Interviewer: The target is the toxin HigB-2: MFVELPSFSRYRADYLDDEGFRGLQSELMKNPAAGDVIEGTGGLRKVRHSDPRRGKGKRGGLRVIYFWWEAGRQFWLFTLYNKDEMDDLSAKERKALREMLKLELEARR

The starting antibody Fv, numbered sequentially along each chain, is: VH: EVQLVQSGAEVKKPGSSVKVSCKASGGDTELRAVSWVRQAPGQGLEWMGGIFTSDGETNYAQKFQGRVTITADESTSTAYMELSSLRSEDTAVYYCARSERRSINNGGPSWGQGTLVTVSS VL: NFMLTQPHSVSESPGKTVTISCTRSSGETSSFIVYWYQQRPGSAPTTVIYRGSNRPSGVPDRFSGSIDSSSNSASLTISGLKTEDEADYYCQSYDRIINIVVFGGGTKLTVL

Structure prediction before any mutation:
């Protein structure tokens, strides 16, 4: 099951059409731990995703920030961006993501 | 390809309101995120605020908080900016700009043609 | 919240190269994502550089952009200057976490 957080929903259409989004979902279902854990976020992961149909002539692939909530068998999709927008998350950005995760976890108890 | 077409110029009296429209037409008409930017005569570009159409969330520059309202309707591919309590210093050209579609990687933001709003007695 | 600083004006001769700087407030550590817009008199802005160094289709390759994250600065470089390049140039950045957009003050380019 996939849950889109506000930042993901706001930006997804800029990066992925519906077919591309289905491809991302399939990749995550095959391996929920595909993304690397992001230090300082409380367990968020970053996965690189490429869409061969739409990647022609581009410098880097898509990055997706997500959480695998194993207890509920849910992926929480936090945000996404291209490599040329962020190379490494700053301490400020990591803190903001950690607070978003904390709030979402608290809403589920 | 896509064009952002804004409503026509307006002349307004101090204390009134103005509502400017911005319609995406030709090609990819999905708005997704729209910003409003103004430019007073001889001055630079000044961001007023923006809207995300996925959830209707707005964010306004502090200078305009309380006076500006931004809305959008994806079914008509049209965004709106309403500025209330107009003063002479609100005389400016008002632009809409739509977020880039990054999956295509072909252009950055698109800009509307601008709408002159003149506030005078 | 941060500011972007540009020189007020620059000038150079046809055929030469000009560089316009855009400096973000000191102390900012988030990713520096920069857009450059050209505005000719009486016209709407148009994008000449997006996300640091990318050039839209139809923009001549003599326009280039760069980012120096260590100095919180970005540059627009225009080589082989033409009289048609005479315009105002604005840098713009944003912070995706708090959803603010910031413009530089603009630079008037005169081609002598």
């Amino acid at each position: 099951m996939f849950v889109e957080l506000p930042s993901f929903s706001r930006y997804r259409a800029d990066y992925l059409d519906d077919e591309g989004f289905r491809g991302l979902q399939s990749e995550l279902m095959k391996n929920p731990a595909a993304g690397d854990v992001i230090e300082g976020t409380g367990g968020l992961r970053k996965v690189r995703h490429s869409d061969p149909r739409r990647g022609k002539g581009k410098r880097g692939g898509l990055r997706v920030i997500y959480f695998w909530w194993e207890a509920g068998r849910q992926f929480w999709l936090f945000t996404l961006y291209n490599k040329d927008e962020m190379d490494d998350l700053s301490a400020k950005e990591r803190k903001a993501l950690r607070e978003m995760l904390k709030l979402e976890l608290e809403a589920r108890r | 390809e896509v064009q952002l077409v804004q409503s026509g110029a307006e002349v307004k009296k101090p204390g009134s309101s103005v509502k400017v429209s911005c319609k995406a037409s030709g090609g990819d008409t999905e708005l997704r995120a729209v910003s409003w930017v103004r430019q007073a005569p001889g001055q630079g570009l000044e961001w007023m605020g923006g809207i995300f159409t996925s959830d209707g969330e707005t964010n306004y520059a502090q200078k305009f908080q309380g006076r500006v309202t931004i809305t959008a309707d994806e079914s008509t591919s049209t965004a709106y900016m309403e500025l209330s309590s107009l003063r002479s210093e609100d005389t400016a050209v008002y632009y809409c700009a739509r977020s880039e579609r990054r999956s295509i990687n072909n252009g950055g933001p698109s800009w509307g043609q601008g709408t002159l709003v003149t506030v005078s007695s | 919240n941060f500011m972007l600083t540009q020189p007020h004006s620059v000038s150079e001769s046809p055929g030469k190269t000009v560089t316009i700087s855009c400096t973000r407030s000191s102390g900012e550590t988030s990713s520096f994502i920069v857009y450059w817009y050209q505005q000719r008199p009486g016209s709407a802005p148009t994008t000449v550089i997006y996300r640091g160094s990318n050039r839209p289709s139809g923009v001549p390759d003599r326009f280039s952009g760069s980012i120096d994250s260590s100095s919180n600065s970005a540059s627009l470089t225009i080589s082989g200057l033409k009289t048609e390049d005479e315009a105002d140039y604005y840098c713009q950045s944003y912070d995706r976490i708090i959803n603010i957009v910031v413009f530089g003050g603009g630079t008037k380019l005169t081609v002598l």

Designer: All structures and binding effects here are computed, and would need experiments to confirm them.

Interviewer: True or false: H:D55L+H:R102V would cost the antibody some binding.

Designer: True, binding is predicted to fall. In the parent, heavy-chain H:D55 forms a salt bridge with target R10, while H:R102 bridges to D14 and E85 and hydrogen-bonds to Y15 (unprefixed residues are the target's). Leucine and valine cannot pair with charges, but the mutant's placement is uncertain, and so is the cause.

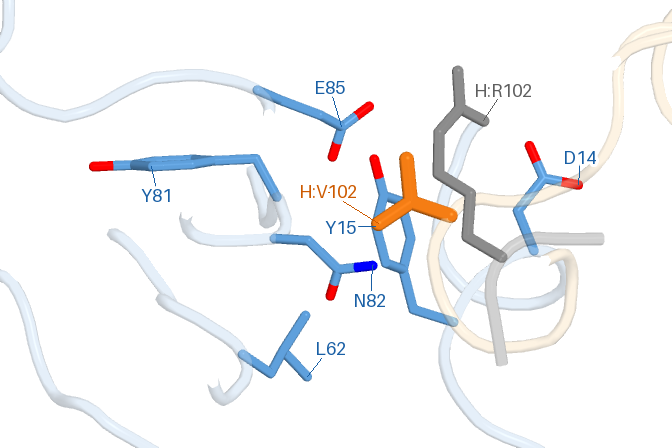
H:R102V, overlaid on the parent's pose near target D14, Y15 and E85, with the old side chain gray, the new one orange and target residues blue. Throughout, dashed lines are the polar contacts of just the one model drawn; the discussion ignores those that don't recur across predictions.

Interviewer: Does H:F52H+L:I33Y, which also alters the light chain, gain affinity?

Designer: No, modelled affinity drops. H:F52 rests against R10 and Y11, and L:I33 against E85. A smaller, more polar histidine may cover that helix less well, though there is no reliable mutant structure to show it.

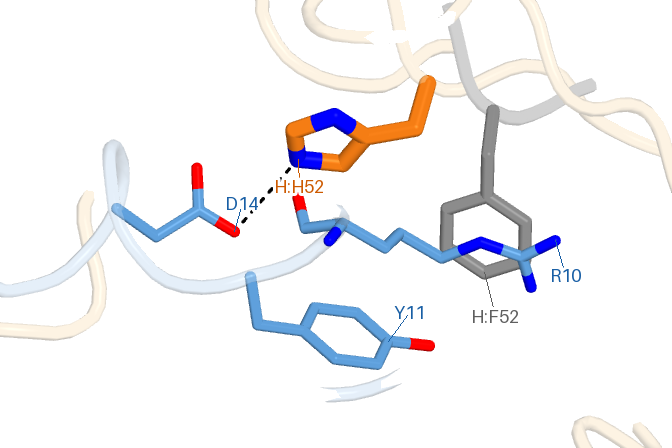
H:F52H beside target R10, Y11 and D14.

Interviewer: What's the binding verdict on L:N54E+L:I97E?

Designer: Unfavorable: weaker predicted binding. L:N54 grazes D84, and L:I97 lies against A96. The new contacts are unresolved, but adding negative charge near D84 and E93 plausibly causes repulsion.

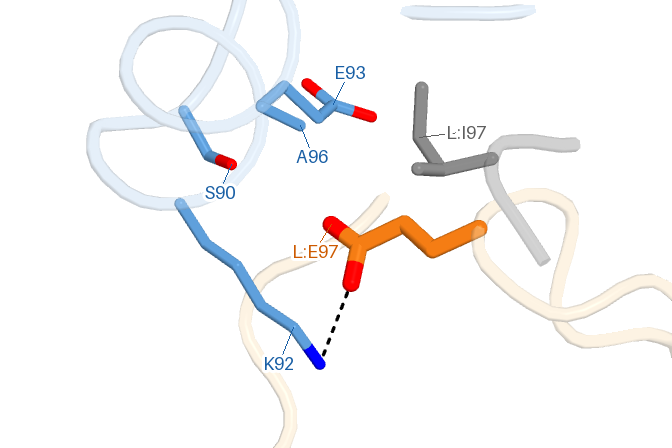
L:I97E near target K92, E93 and A96.

Interviewer: What is the expected affinity change for H:F52Y+L:S53T?

Designer: A predicted decrease. L:S53 has no consistent target contact, while tyrosine adds a hydroxyl to the ring meeting R10 and Y11. That may fit poorly, but the mutant cannot be placed well enough to tell.

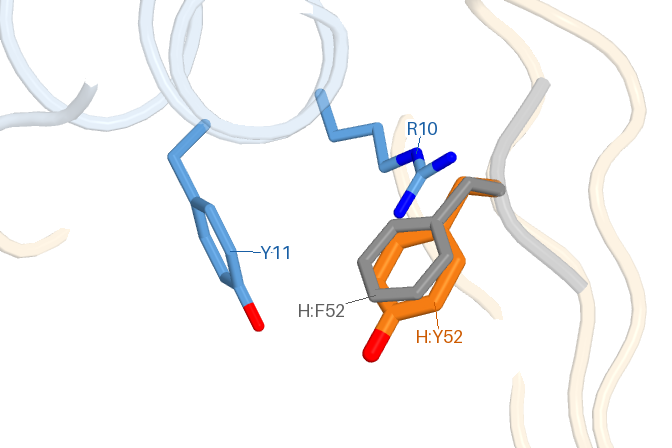
H:F52Y, overlaid on the parent's pose beside target R10 and Y11.

Interviewer: True or false: H:R102G+L:D95L would cost some binding.

Designer: False; computed binding improves greatly, and this becomes the parent. Glycine gives up the arginine's bonds to D14, Y15 and E85, and L:L95 trades a salt bridge with K92 for packing against E93. The antibody shifts: H:R101 now pairs with D14 in place of H:R32, L:S30 meets L89 and S90, and H:F52 leaves Y11. Removing a bulky side chain, or an acid near E93, may allow better seating, but neither mutation can be credited alone.

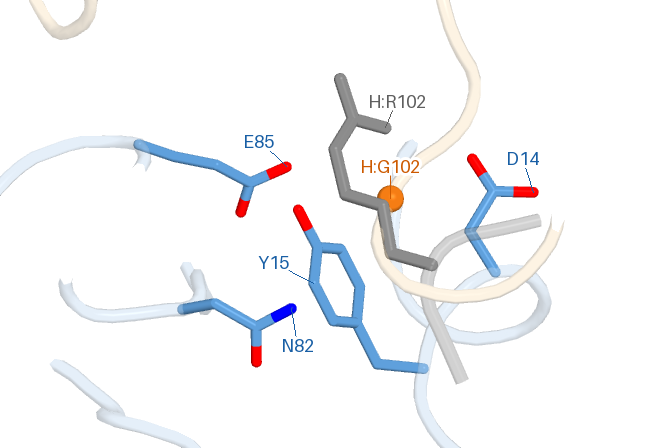
H:R102G with target D14, Y15, N82 and E85.

Interviewer: Is H:G102A+L:R96G a gain-of-affinity pair?

Designer: No, it sharply reduces predicted affinity. L:R96 nestles against Y11 and M86, hydrogen-bonds to the L80 backbone and pairs with E85. Losing that side chain probably matters, although alanine's added methyl could contribute, and the resulting arrangement is unclear.

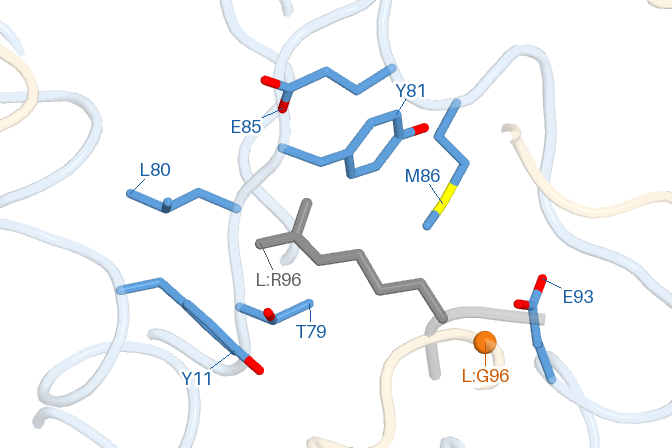
L:R96G among target Y11, L80, E85 and M86.

Interviewer: What's the verdict on H:E57D+L:I97L?

Designer: Unfavorable: modelled binding weakens. The shorter acid still pairs with R10. Leucine keeps the isoleucine's contacts with M86, E93 and L97, and adds L89. These contacts don't explain the loss.

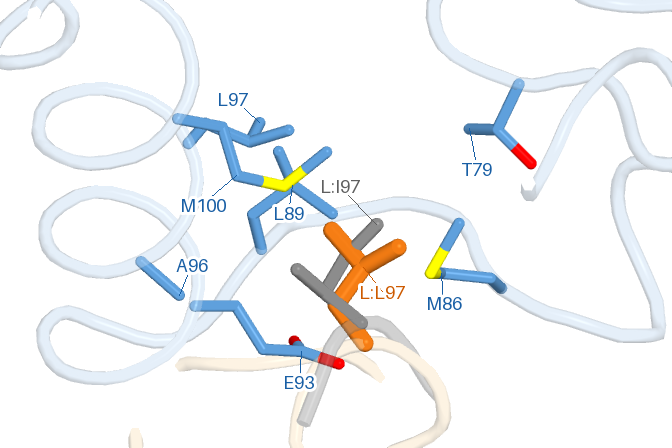
L:I97L among target M86, L89, E93 and L97.

Interviewer: How is affinity expected to change with L:R51H+L:I98L?

Designer: The prediction is a large decrease. Histidine hydrogen-bonds to E85 but lacks the arginine's salt bridge with D84, and elsewhere H:R101 loses its bridge to D14. L:L98 touches K92 and E93 just as isoleucine does. That suggests the shorter, mostly neutral histidine suits this acidic loop poorly.

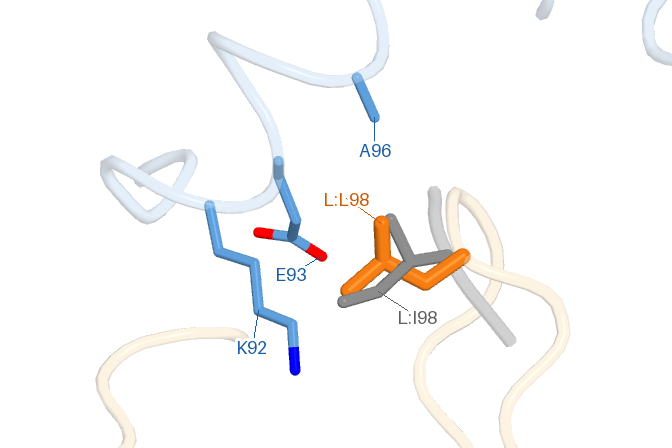
L:I98L beside target K92, E93 and A96.

Interviewer: True or false: H:R32K+L:I33Y would sacrifice some binding.

Designer: False; it gains predicted binding and becomes the parent. Lysine forms a salt bridge with D14, which the arginine only brushes. Tyrosine keeps the packing against D84 and E85, reaches M86 and hydrogen-bonds to the K83 backbone. Meanwhile H:R101 switches from D14 to D84 and E85. Fuller coverage of the loop may help. The earlier loss with L:I33Y could therefore reflect its partner H:F52H, or the different parent.

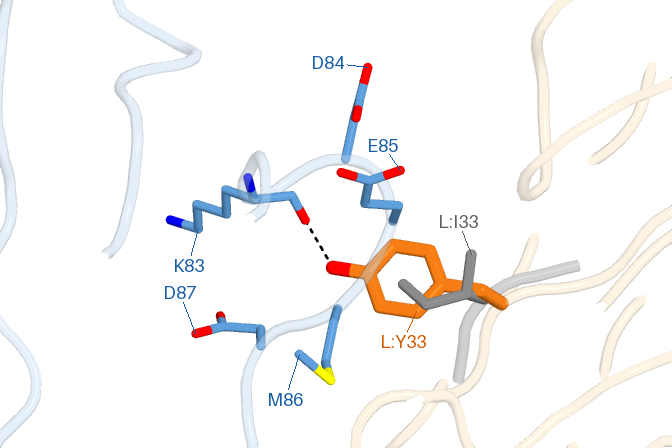
L:I33Y along target K83, D84, E85 and M86.

Interviewer: Does H:F52V+H:R101K raise affinity?

Designer: No, computed affinity falls steeply. Phenylalanine touches both R10 and Y11 in this parent, whereas valine reaches only R10. Lysine keeps the positive charge but loses the salt bridges with D84 and E85, perhaps because spanning them takes arginine's longer reach and broad tip.

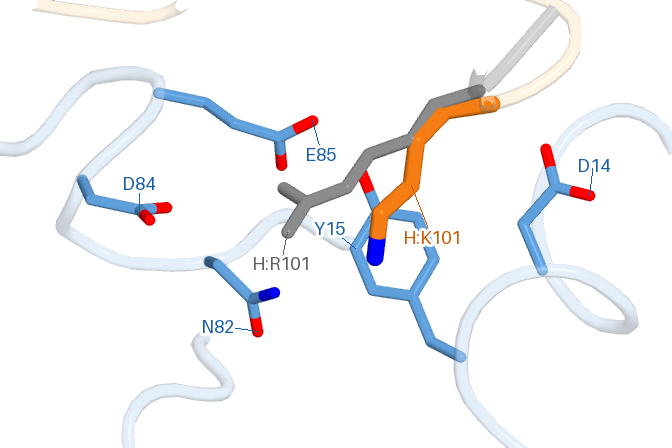
H:R101K near target D14, N82, D84 and E85.

Interviewer: What's the binding verdict on H:S54Y+L:S30K?

Designer: Unfavorable: much weaker in the prediction. Tyrosine gains packing against S9 and R10, but lysine abandons the serine's place against L89 and S90 and only skims D87 and D88. The antibody moves, breaking the H:R101 salt bridges and the L:Y33 bond to K83. Added bulk at either site may push it out of register.

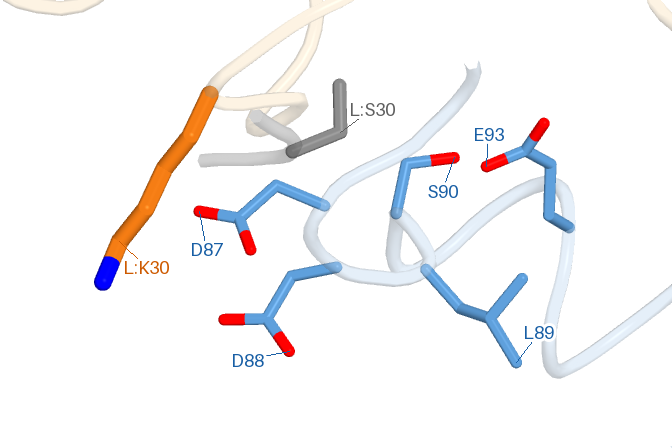
L:S30K near target D87, D88, L89 and S90.

Interviewer: What affinity change is expected for L:Y33Q+L:R96K?

Designer: A modelled decrease. Glutamine stays against D84 and E85 but loses K83 and M86. Lysine preserves the E85 salt bridge, yet lacks arginine's hydrogen bonds to Y15 and the L80 backbone. Either set of lost contacts could be responsible.

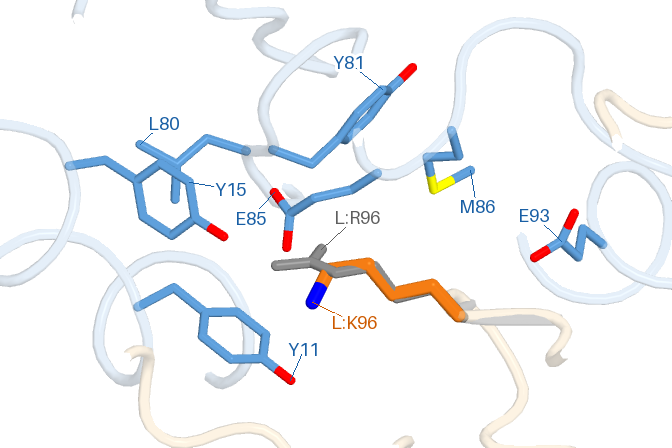
L:R96K among target Y11, Y15, L80 and E85.

Interviewer: True or false: H:R101T+L:S31I would cost some binding.

Designer: True, and the predicted loss is large. Threonine lies against Y11 instead of pairing with D84 and E85. Isoleucine keeps the D87 contact but loses the serine's hydrogen bonds to the D88 backbone. The H:K32 and L:R51 salt bridges also disappear, and new backbone bonds from H:G102 and H:S103 to D14 apparently cannot compensate.

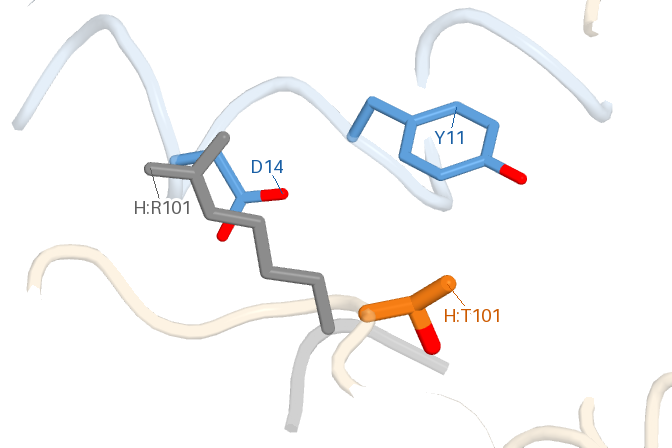
H:R101T near target Y11 and D14, with the parent overlaid on the mutant's pose.

Interviewer: Is L:I97Q+L:I98Y a gain in affinity?

Designer: No, expected affinity is far lower. L:I97 sits against M86, E93 and L97, and L:I98 against K92 and E93. A polar amide may suit that partly greasy patch badly, and tyrosine may crowd the helix, but no dependable structure settles it.

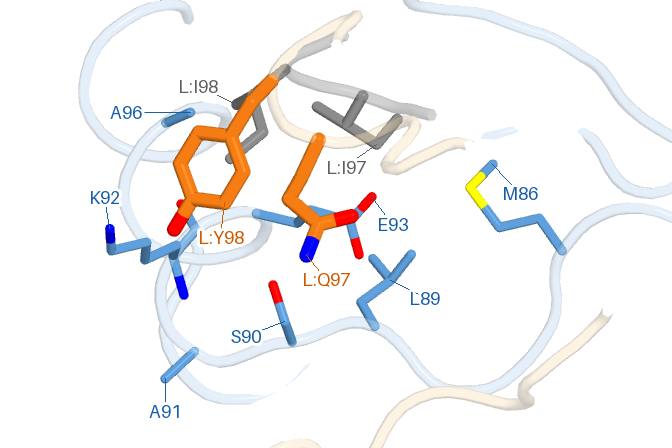
L:I97Q+L:I98Y, overlaid on the parent's pose near target M86, K92 and E93.

Interviewer: What's the verdict on H:D55R+L:R51K?

Designer: Unfavorable: much weaker computed binding. Reversing the charge of H:D55 removes its salt bridge with R10 and probably adds repulsion, leaving only glancing contact with P6 and S9. L:K51 hardly reaches D84 and E85, losing arginine's salt bridge and hydrogen bond with D84. L:S31 also loses a backbone bond to D88.

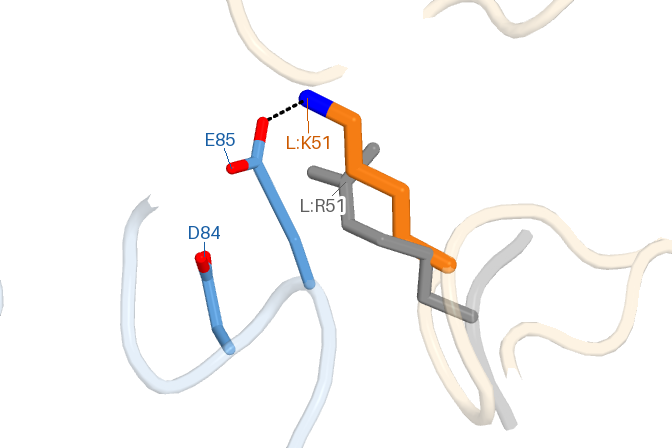
L:R51K beside target D84 and E85.

Interviewer: Which design ranks best overall?

Designer: The one carrying H:R32K+H:R102G+L:I33Y+L:D95L, which is predicted to bind far better than the start and has a confidently modelled interface: VH: EVQLVQSGAEVKKPGSSVKVSCKASGGDTELKAVSWVRQAPGQGLEWMGGIFTSDGETNYAQKFQGRVTITADESTSTAYMELSSLRSEDTAVYYCARSERGSINNGGPSWGQGTLVTVSS VL: NFMLTQPHSVSESPGKTVTISCTRSSGETSSFYVYWYQQRPGSAPTTVIYRGSNRPSGVPDRFSGSIDSSSNSASLTISGLKTEDEADYYCQSYLRIINIVVFGGGTKLTVL

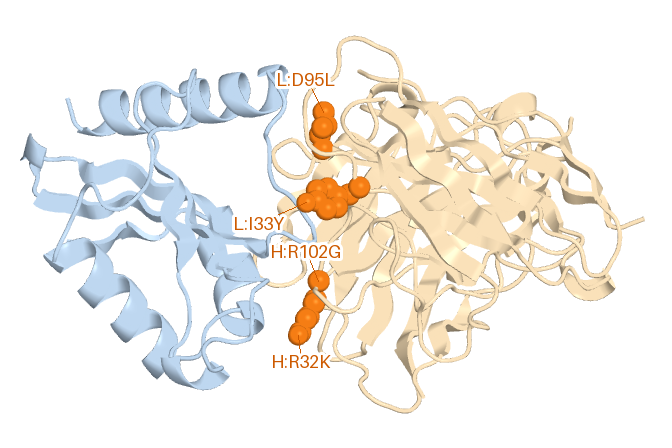
The final complex, with the target pale blue, the antibody pale orange and side chains that differ from the start as orange spheres.

Interviewer: What does this target want from a binder?

Designer: The predictions favor arginines around the acidic D84 and E85 loop, at H:R101, L:R51 and L:R96, with L:Y33 lying along it and bonding to its backbone. On the helix bearing R10, they favor the acids H:D55 and H:E57 facing that arginine, aromatic H:F52 against R10 and Y11, and H:K32 opposite D14. Around M86 and the E93 helix, they favor aliphatic L:L95, L:I97 and L:I98. Small residues appear to suit H:G102, L:S30 and L:S31.

They disfavor shortening those arginines, even to lysine, putting positive charge opposite R10, making L:I97 polar or acidic, replacing H:F52 and enlarging the small residues. Because the mutations come in pairs, each single-position preference remains an inference.